The target was HypA, a nickel metallochaperone involved in hydrogenase maturation, here from Anaerolineae. Its binding site combined strands and loops with a little helix, offering aromatic side chains and exposed backbone.

The target sequence, possibly one domain of the protein, was: MQPIKARISQEINVAAVPTITVGTEFTVSLIKPVEGWSRCEGLPVYTVWNFEYELLERPRHQCTNSRCGAMFTLTEGDRCPVCTYPIKEVPRGNNNG

The starting design, a 63-residue minibinder, was: SPYIYAYLDKNGNAVAVDEDGNPLIIEVDKPDKISLVRSSNGEWLLIVERDGKKTYYRLPPLQ

The predicted pose of the binder on its target:
């Protein structure tokens, strides 16, 4: 999976790690909208909640299983890495509206 | 529903179980041990230890 650029929009305070401040840039790889969290790299934690960040790049693919709905960017393959359902391409959106 | 315990399954995944018995599966690299703790802000952490190093997985927000 290809990393997707993101930026923290809400401060994260977890006692075991340094405070993660608004504006911190990092990457997500696997976005789980039903569960409300994402796998990430570049933070002192490996997971982040979906309302704590904003995407700077769009995910290219989404799982077609509505109970999963995972979003990611695959470089190869046609199946969801979470539930093995077929994937669909996410259309290029108009960022201004 | 708070999480009550976590364990490693036979595939090397961590499984966190809430008080209703619902599992949450977290893919982790076969650790030496895992721990489930509640942070001071009320969120749950899965702590994964391998070769003396700790990594932290924040579990999804509780409903």
């Amino acid at each position: 999976m290809q990393p997707i650029k993101a930026r923290i929009s809400q401060e994260i305070n977890v006692a075991a790690v340094p405070t993660i401040t608004v504006g911190t840039e990092f990457t997500v790889s696997l976005i789980k909208p039903v569960e409300g969290w994402s796998r990430c790299e570049g933070l002192p934690v490996y997971t982040v909640w979906n309302f704590e960040y904003e995407l700077l790049e769009r995910p290219r693919h989404q799982c077609t299983n509505s109970r999963c709905g995972a979003m990611f960017t695959l470089t190869e393959g046609d199946r969801c890495p979470v539930c093995t359902y077929p994937i669909k391409e996410v259309p290029r959106g108009n960022n201004n509206g | 529903s708070p999480y009550i315990y976590a364990y490693l399954d036979k595939n090397g995944n961590a499984v966190a179980v809430d008080e209703d018995g619902n599992p949450l599966i977290i893919e982790v690299d076969k650790p030496d041990k895992i721990s489930l703790v509640r942070s001071s802000n009320g969120e749950w952490l899965l702590i994964v230890e391998r070769d003396g190093k700790k990594t932290y997985y924040r579990l999804p927000p509780l409903q």

On the target, the stretch from V45 to W49 formed the middle of the site, flanked by W37 and R39 and by a loop running from I12 to V17. The binder laid its sixth strand along that middle stretch, while its third strand met target W37 and R39. All the structures and binding changes described here were predicted by a computational model, and none was observed in an experiment. A script made each mutant from the working design, meaning the best design up to that point.

The first mutant was E27R/Y57W/R58K/L59F. Binder E27 had a backbone hydrogen bond to target R39, and binder Y57 rested on target Y46. Binder R58 lay against target I12, V45 and W49, with a backbone hydrogen bond to T47 and a salt bridge to E52. Binder L59 touched target W37 and bonded through its backbone to W49. The mutant was predicted to bind far more weakly, and it could not be placed reliably. Lysine may have been a poor substitute for arginine's broad charged group, but any of the four mutations could have contributed.

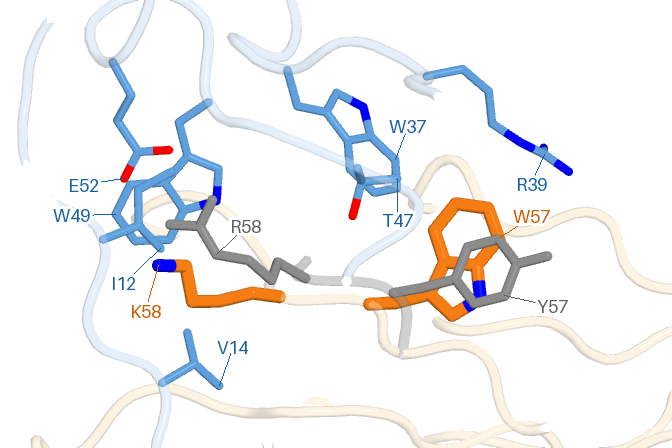
R58K and Y57W are laid onto the earlier pose near target W37, R39, W49 and E52, with old side chains gray, new ones orange and target residues blue. Throughout, dashed lines are the polar contacts of just the one model drawn; the description keeps to bonds found in a majority of the models.

Next came A16V/E27P/S39A/Y57F. Binder A16 had no lasting contact, and S39 only grazed target V14 and A15, while binder E27 and Y57 met target R39 and Y46, respectively. The modelled interface improved, and this became the working design. P27 kept the backbone hydrogen bond, as proline can through its carbonyl, and F57 lay against both target Y46 and R39. Binder A39 still brushed target V14, and V16 stayed clear. Removing the hydroxyl may have let the ring settle better, although that mutation was never tested alone.

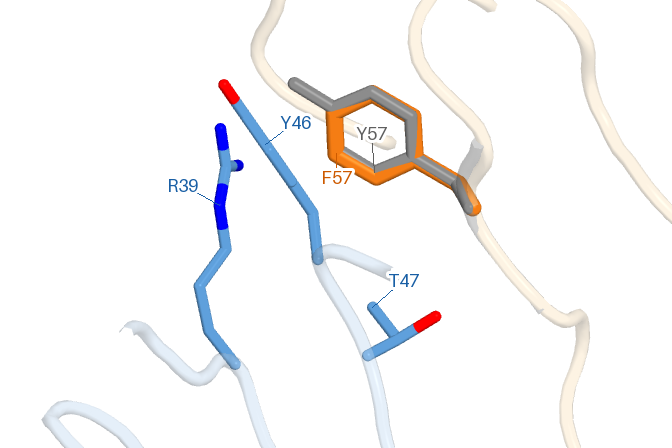
Y57F is shown with target R39, Y46 and T47.

T55L changed a threonine on the binder's sixth strand that sat against target Y46. It was predicted to strengthen binding and was carried forward. Leucine touched the same tyrosine, so the likely gain was in the quality of the contact, with a larger, fully nonpolar side chain covering the aromatic ring.

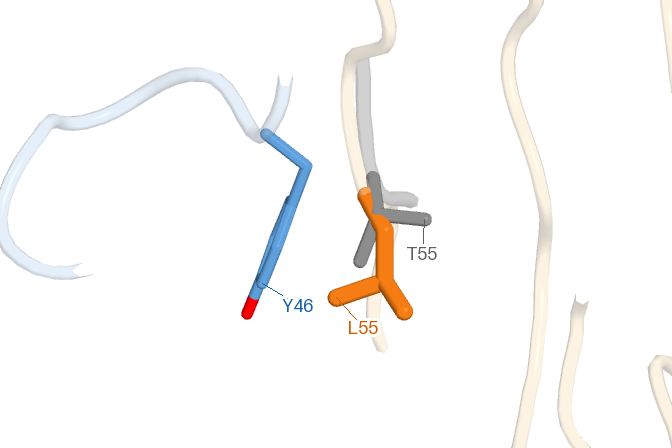
T55L is shown beside target Y46.

P61V replaced a proline in the binder's tail that rested on target W49 and F51. This was predicted to destabilize the complex greatly. Valine kept the contact with W49 but lost F51. Proline both stacks well on aromatic rings and restricts the backbone, so its loss may have loosened the tail as well as the packing.

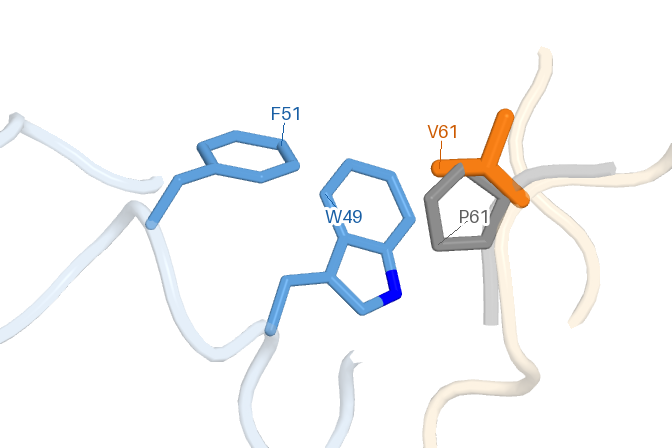
P61V is shown with target W49 and F51.

In I26F/N41V/E43F/P61V, that mutation had company. Binder I26 had touched target W37, N41 had hydrogen-bonded to the backbone of target N13, and E43 had leaned on target W49. By the model, the mutant was far less likely to bind, and no dependable arrangement emerged. P61V had been damaging enough alone to explain this, so little could be learned about the others.

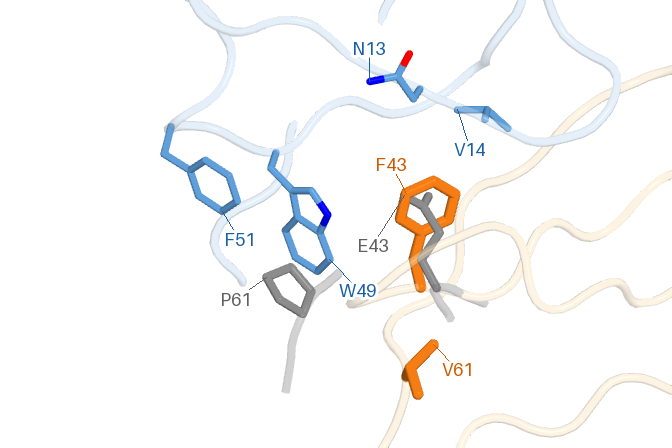
E43F and P61V appear with target N13, V14, W49 and F51.

L24W/F57H/R58F/P60M altered binder L24 and P60, both against target W37, along with F57, by then touching target R39, Y46 and T47, and R58, the partner of target E52. The modelled interface deteriorated sharply, leaving the binder's position uncertain. Phenylalanine could not form the salt bridge, and the larger residues may have crowded W37.

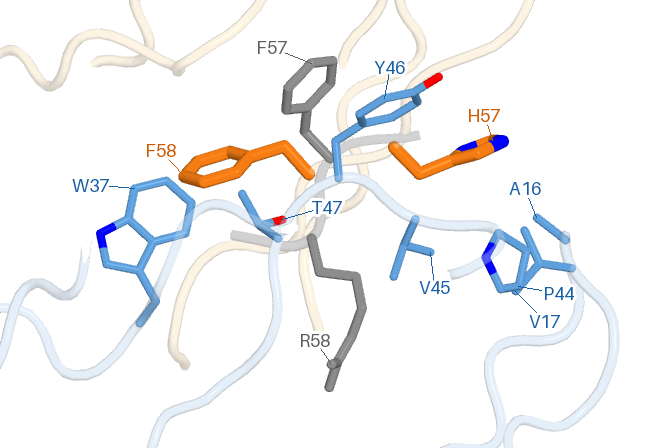
R58F and F57H are laid onto the earlier pose near target W37, V45, Y46 and T47.

Then came I25T/V37E/L55Q/P61K. Binder I25 had skimmed target K32, and V37 had no regular partner, while L55 covered target Y46 and P61 met target W49 and F51. The combination was predicted to weaken binding greatly. The binder adopted a different pose, in which Q55 lost its contact, T25 grazed target A16 and E37 remained unengaged. K61 now lay along target P44, V45 and Y46, hydrogen-bonding to the backbone of L43 and P44. These new bonds apparently did not make up for the original nonpolar packing.

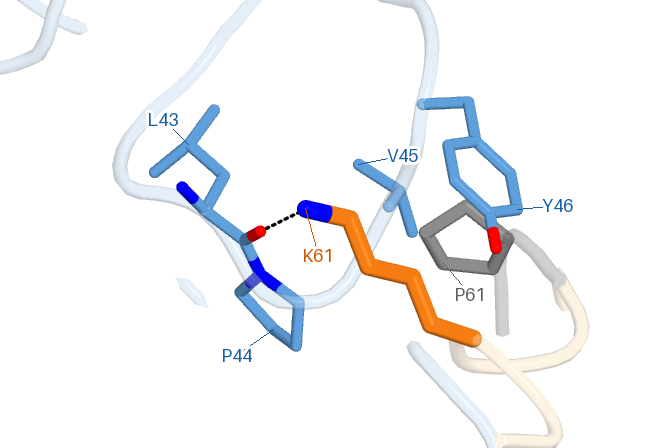
P61K is shown with target L43, P44, V45 and Y46, with the old binder laid onto the mutant's pose.

L24F/R58K/L59F/P61R changed binder L24 and L59 at target W37, binder R58 at target V45, T47, W49 and E52, and the proline over target W49 and F51. The mutant was predicted to bind much more weakly. No trustworthy structure came out, but losing P61 was a plausible cause, perhaps compounded by the bulkier rings near W37.

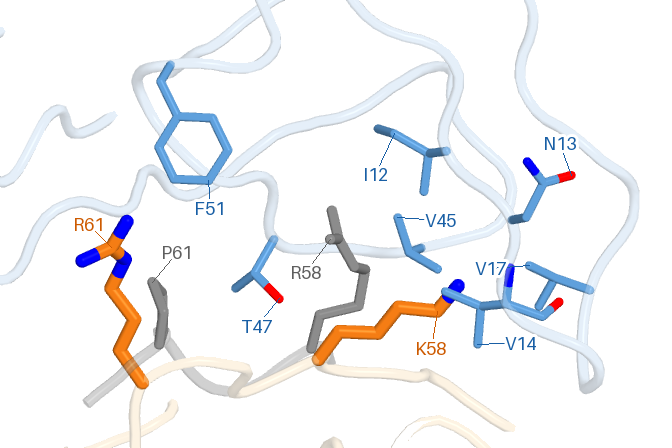
R58K and P61R are laid onto the earlier pose near target I12, V45, T47 and F51.

In S40T/Y56F/L59Y/P61Q, the same tail residues, L59 and P61, changed together with binder S40, which brushed target A15, and Y56, which touched target A16 and V17 and paired backbone to backbone with Y46. The set was predicted to destabilize the complex severely, and its contacts could not be assigned. Phenylalanine could in principle have kept both the ring packing and the backbone bond, which made the tail mutations likelier suspects.

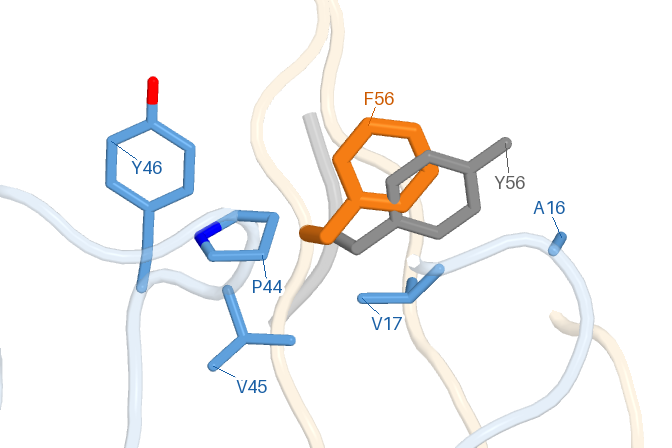
Y56F appears with target A16, V17, P44, V45 and Y46.

A39L enlarged a residue on the binder's fourth strand that only just reached target V14. It was predicted to weaken binding, though less drastically than the preceding mutants. Leucine lightly touched target V14 and A15, and binder R58 gained contact with V14, but binder N41 lost its hydrogen bond to target N13. The extra bulk may have nudged the neighbouring loop, trading a well-placed bond for marginal packing.

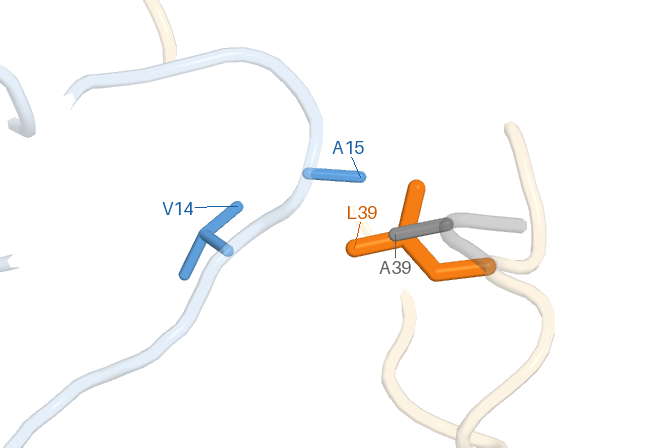
A39L is shown beside target V14 and A15.

L24V/L55M/Y56K/R58H shortened binder L24 at target W37 and rewrote much of the sixth strand, where L55 met target Y46, Y56 met target A16 and V17, and R58 reached target E52. The model made this mutant far less likely to bind and gave it no clear placement. Putting a charge against a nonpolar patch while removing the arginine probably hurt, although the effects could not be separated.

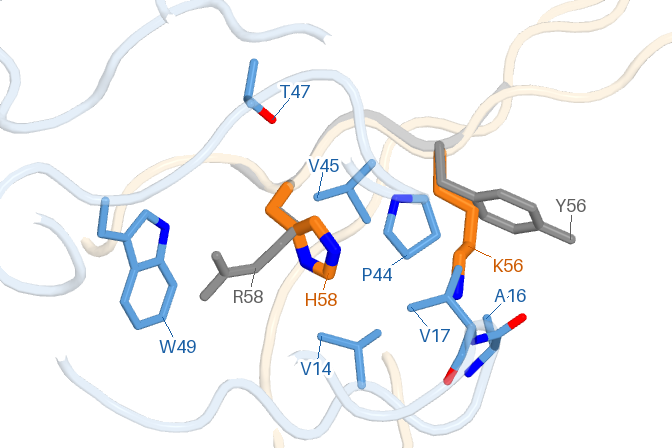
R58H and Y56K are laid onto the earlier pose near target A16, V17, V45 and W49.

I4T changed a residue on the binder's first strand that had no persistent contact with the target. Predicted binding was essentially unchanged, and the working design kept its isoleucine. Threonine did not engage the target either, consistent with a position outside the interface.

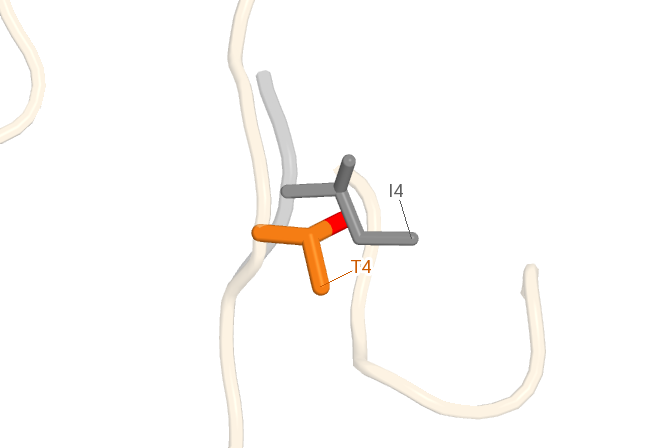
I4T is shown with no target residue close enough to draw.

P27A/F57W/R58N/P60A replaced binder P27 and F57, both at target R39, along with the salt-bridging R58 and the P60 that rested on target W37. The modelled interface deteriorated greatly, and the mutant had no convincing pose. Asparagine was probably too short, as well as uncharged, to serve target E52, and removing the prolines may have added flexibility.

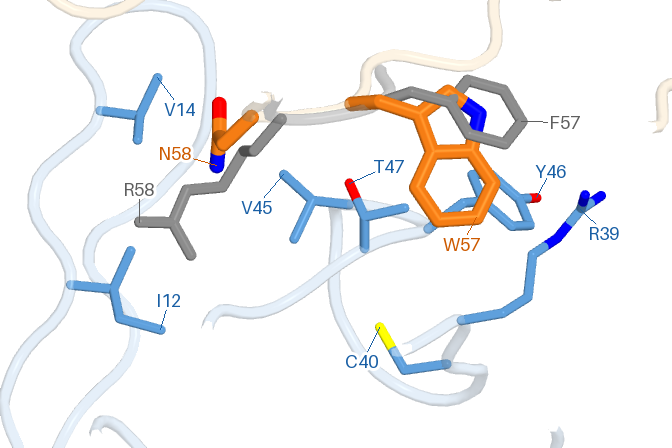
R58N and F57W are laid onto the earlier pose near target R39, V45, Y46 and T47.

V16A/P27E/L55T/P61K restored three starting residues and altered the tail. Binder V16 had no stable contact, while P27, L55 and P61 met the target at R39, at Y46, and at W49 and F51, respectively. The mutant was predicted to bind far more weakly, with no reliable geometry to inspect. Undoing the favorable T55L while removing P61 offered a reasonable explanation.

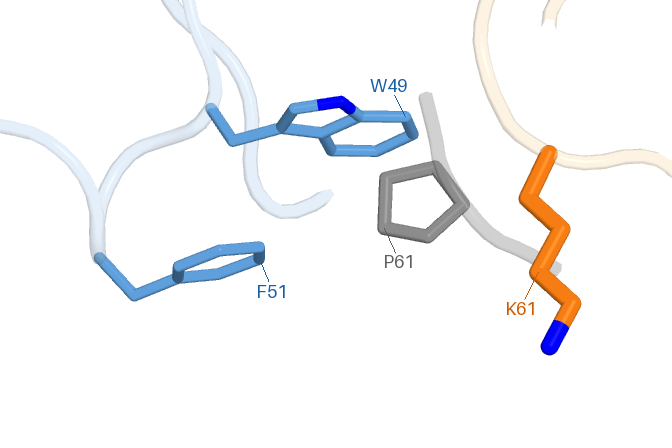
P61K appears with target W49 and F51.

I26L/A39P/L45I/L59Y involved binder I26 and L59, which lay against target W37, and binder L45 and A39, which touched target V14, the latter only lightly. It was predicted to destabilize the complex greatly, and the binding arrangement was unresolved. Proline may have disrupted the fourth strand's hydrogen bonding, and even the conservative swaps changed side-chain shape at the interface.

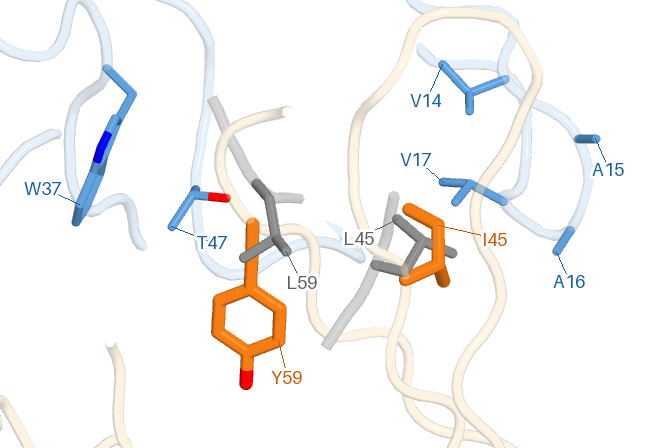
L45I and L59Y are shown with target V14, A15, A16, V17, W37 and T47.

P2S/Y5E/G21D/V37R changed four binder residues, none of which had steady contact with the target. The mutant was predicted to bind more tightly and became the working design. R37 just reached target A16, and binder E43 gained packing against target V14, while the other three mutated residues stayed out of contact. These small differences did not clearly explain the gain, which may have come through the binder's own fold or surface charge.

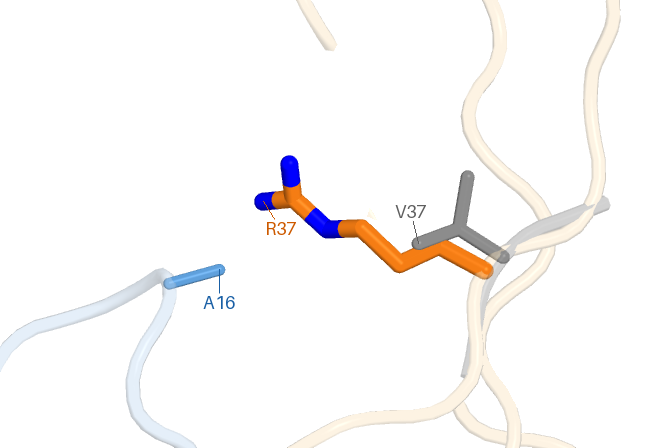
V37R is shown beside target A16.

L55F exchanged the binder leucine lying on target Y46 for an aromatic residue. The modelled interface was about as good as before, so leucine stayed. Phenylalanine touched the same tyrosine, suggesting that a sizeable nonpolar surface was what mattered here and that a ring added nothing further.

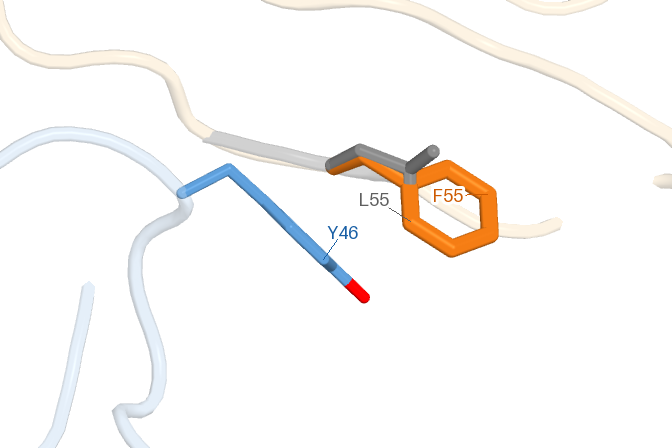
L55F is shown beside target Y46.

S40Q/L45Y/L55I/P61Q changed binder S40, which skimmed target A15, and binder L45, L55 and P61, which in this working design rested on target V14, Y46 and W49, respectively. By the model, the mutant was much less likely to bind, and it could not be positioned with confidence. The missing proline was again a likely contributor, and tyrosine may have been too large for the space beside target V14.

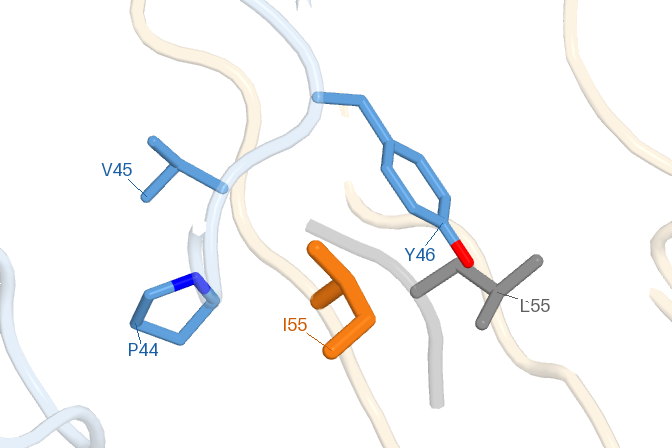
L55I appears with target P44, V45 and Y46.

The best design overall combined A16V/E27P/S39A/Y57F, T55L and P2S/Y5E/G21D/V37R. It was predicted to bind far more tightly than the starting design, with a confidently modelled interface.

Its sequence was: SSYIEAYLDKNGNAVVVDEDDNPLIIPVDKPDKISLRRASNGEWLLIVERDGKKLYFRLPPLQ

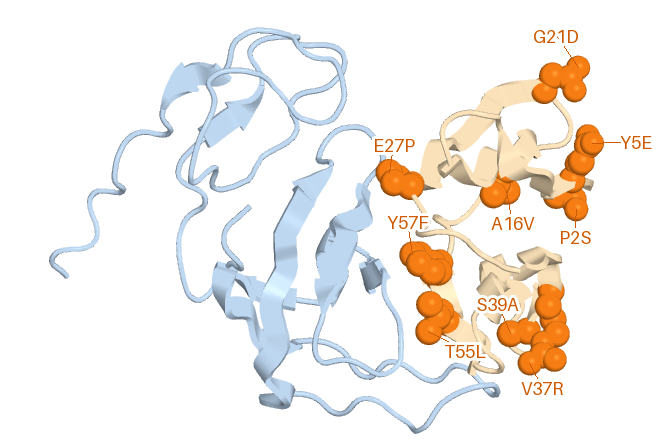
The whole final complex is shown with the target pale blue, the binder pale orange and the side chains that differ from the start as orange spheres.

Taken together, the predictions favored a binder whose sixth strand and tail made backbone hydrogen bonds to target Y46, T47 and W49. Along that binder stretch, they favored leucine or phenylalanine at 55 against target Y46, tyrosine at 56 against target A16 and V17, phenylalanine at 57 by target R39 and Y46, and arginine at 58 reaching target E52. Binder L24, I26, L59 and P60 surrounded target W37 with nonpolar, nonaromatic side chains, and binder P61 lay on target W49. At the edges, binder P27 and N41 hydrogen-bonded to target R39 and N13, while binder E43 and L45 covered target V14.

The clearest preferences, those isolated by single mutations, were for a sizeable hydrophobic residue at binder position 55, a small one at 39 and proline at 61. The case for R58 and the residues around target W37 was less direct, since they only ever changed in combination. With that caution, the predictions argued against replacing P61, enlarging A39, giving up the salt bridge, or rebuilding several central contacts at once.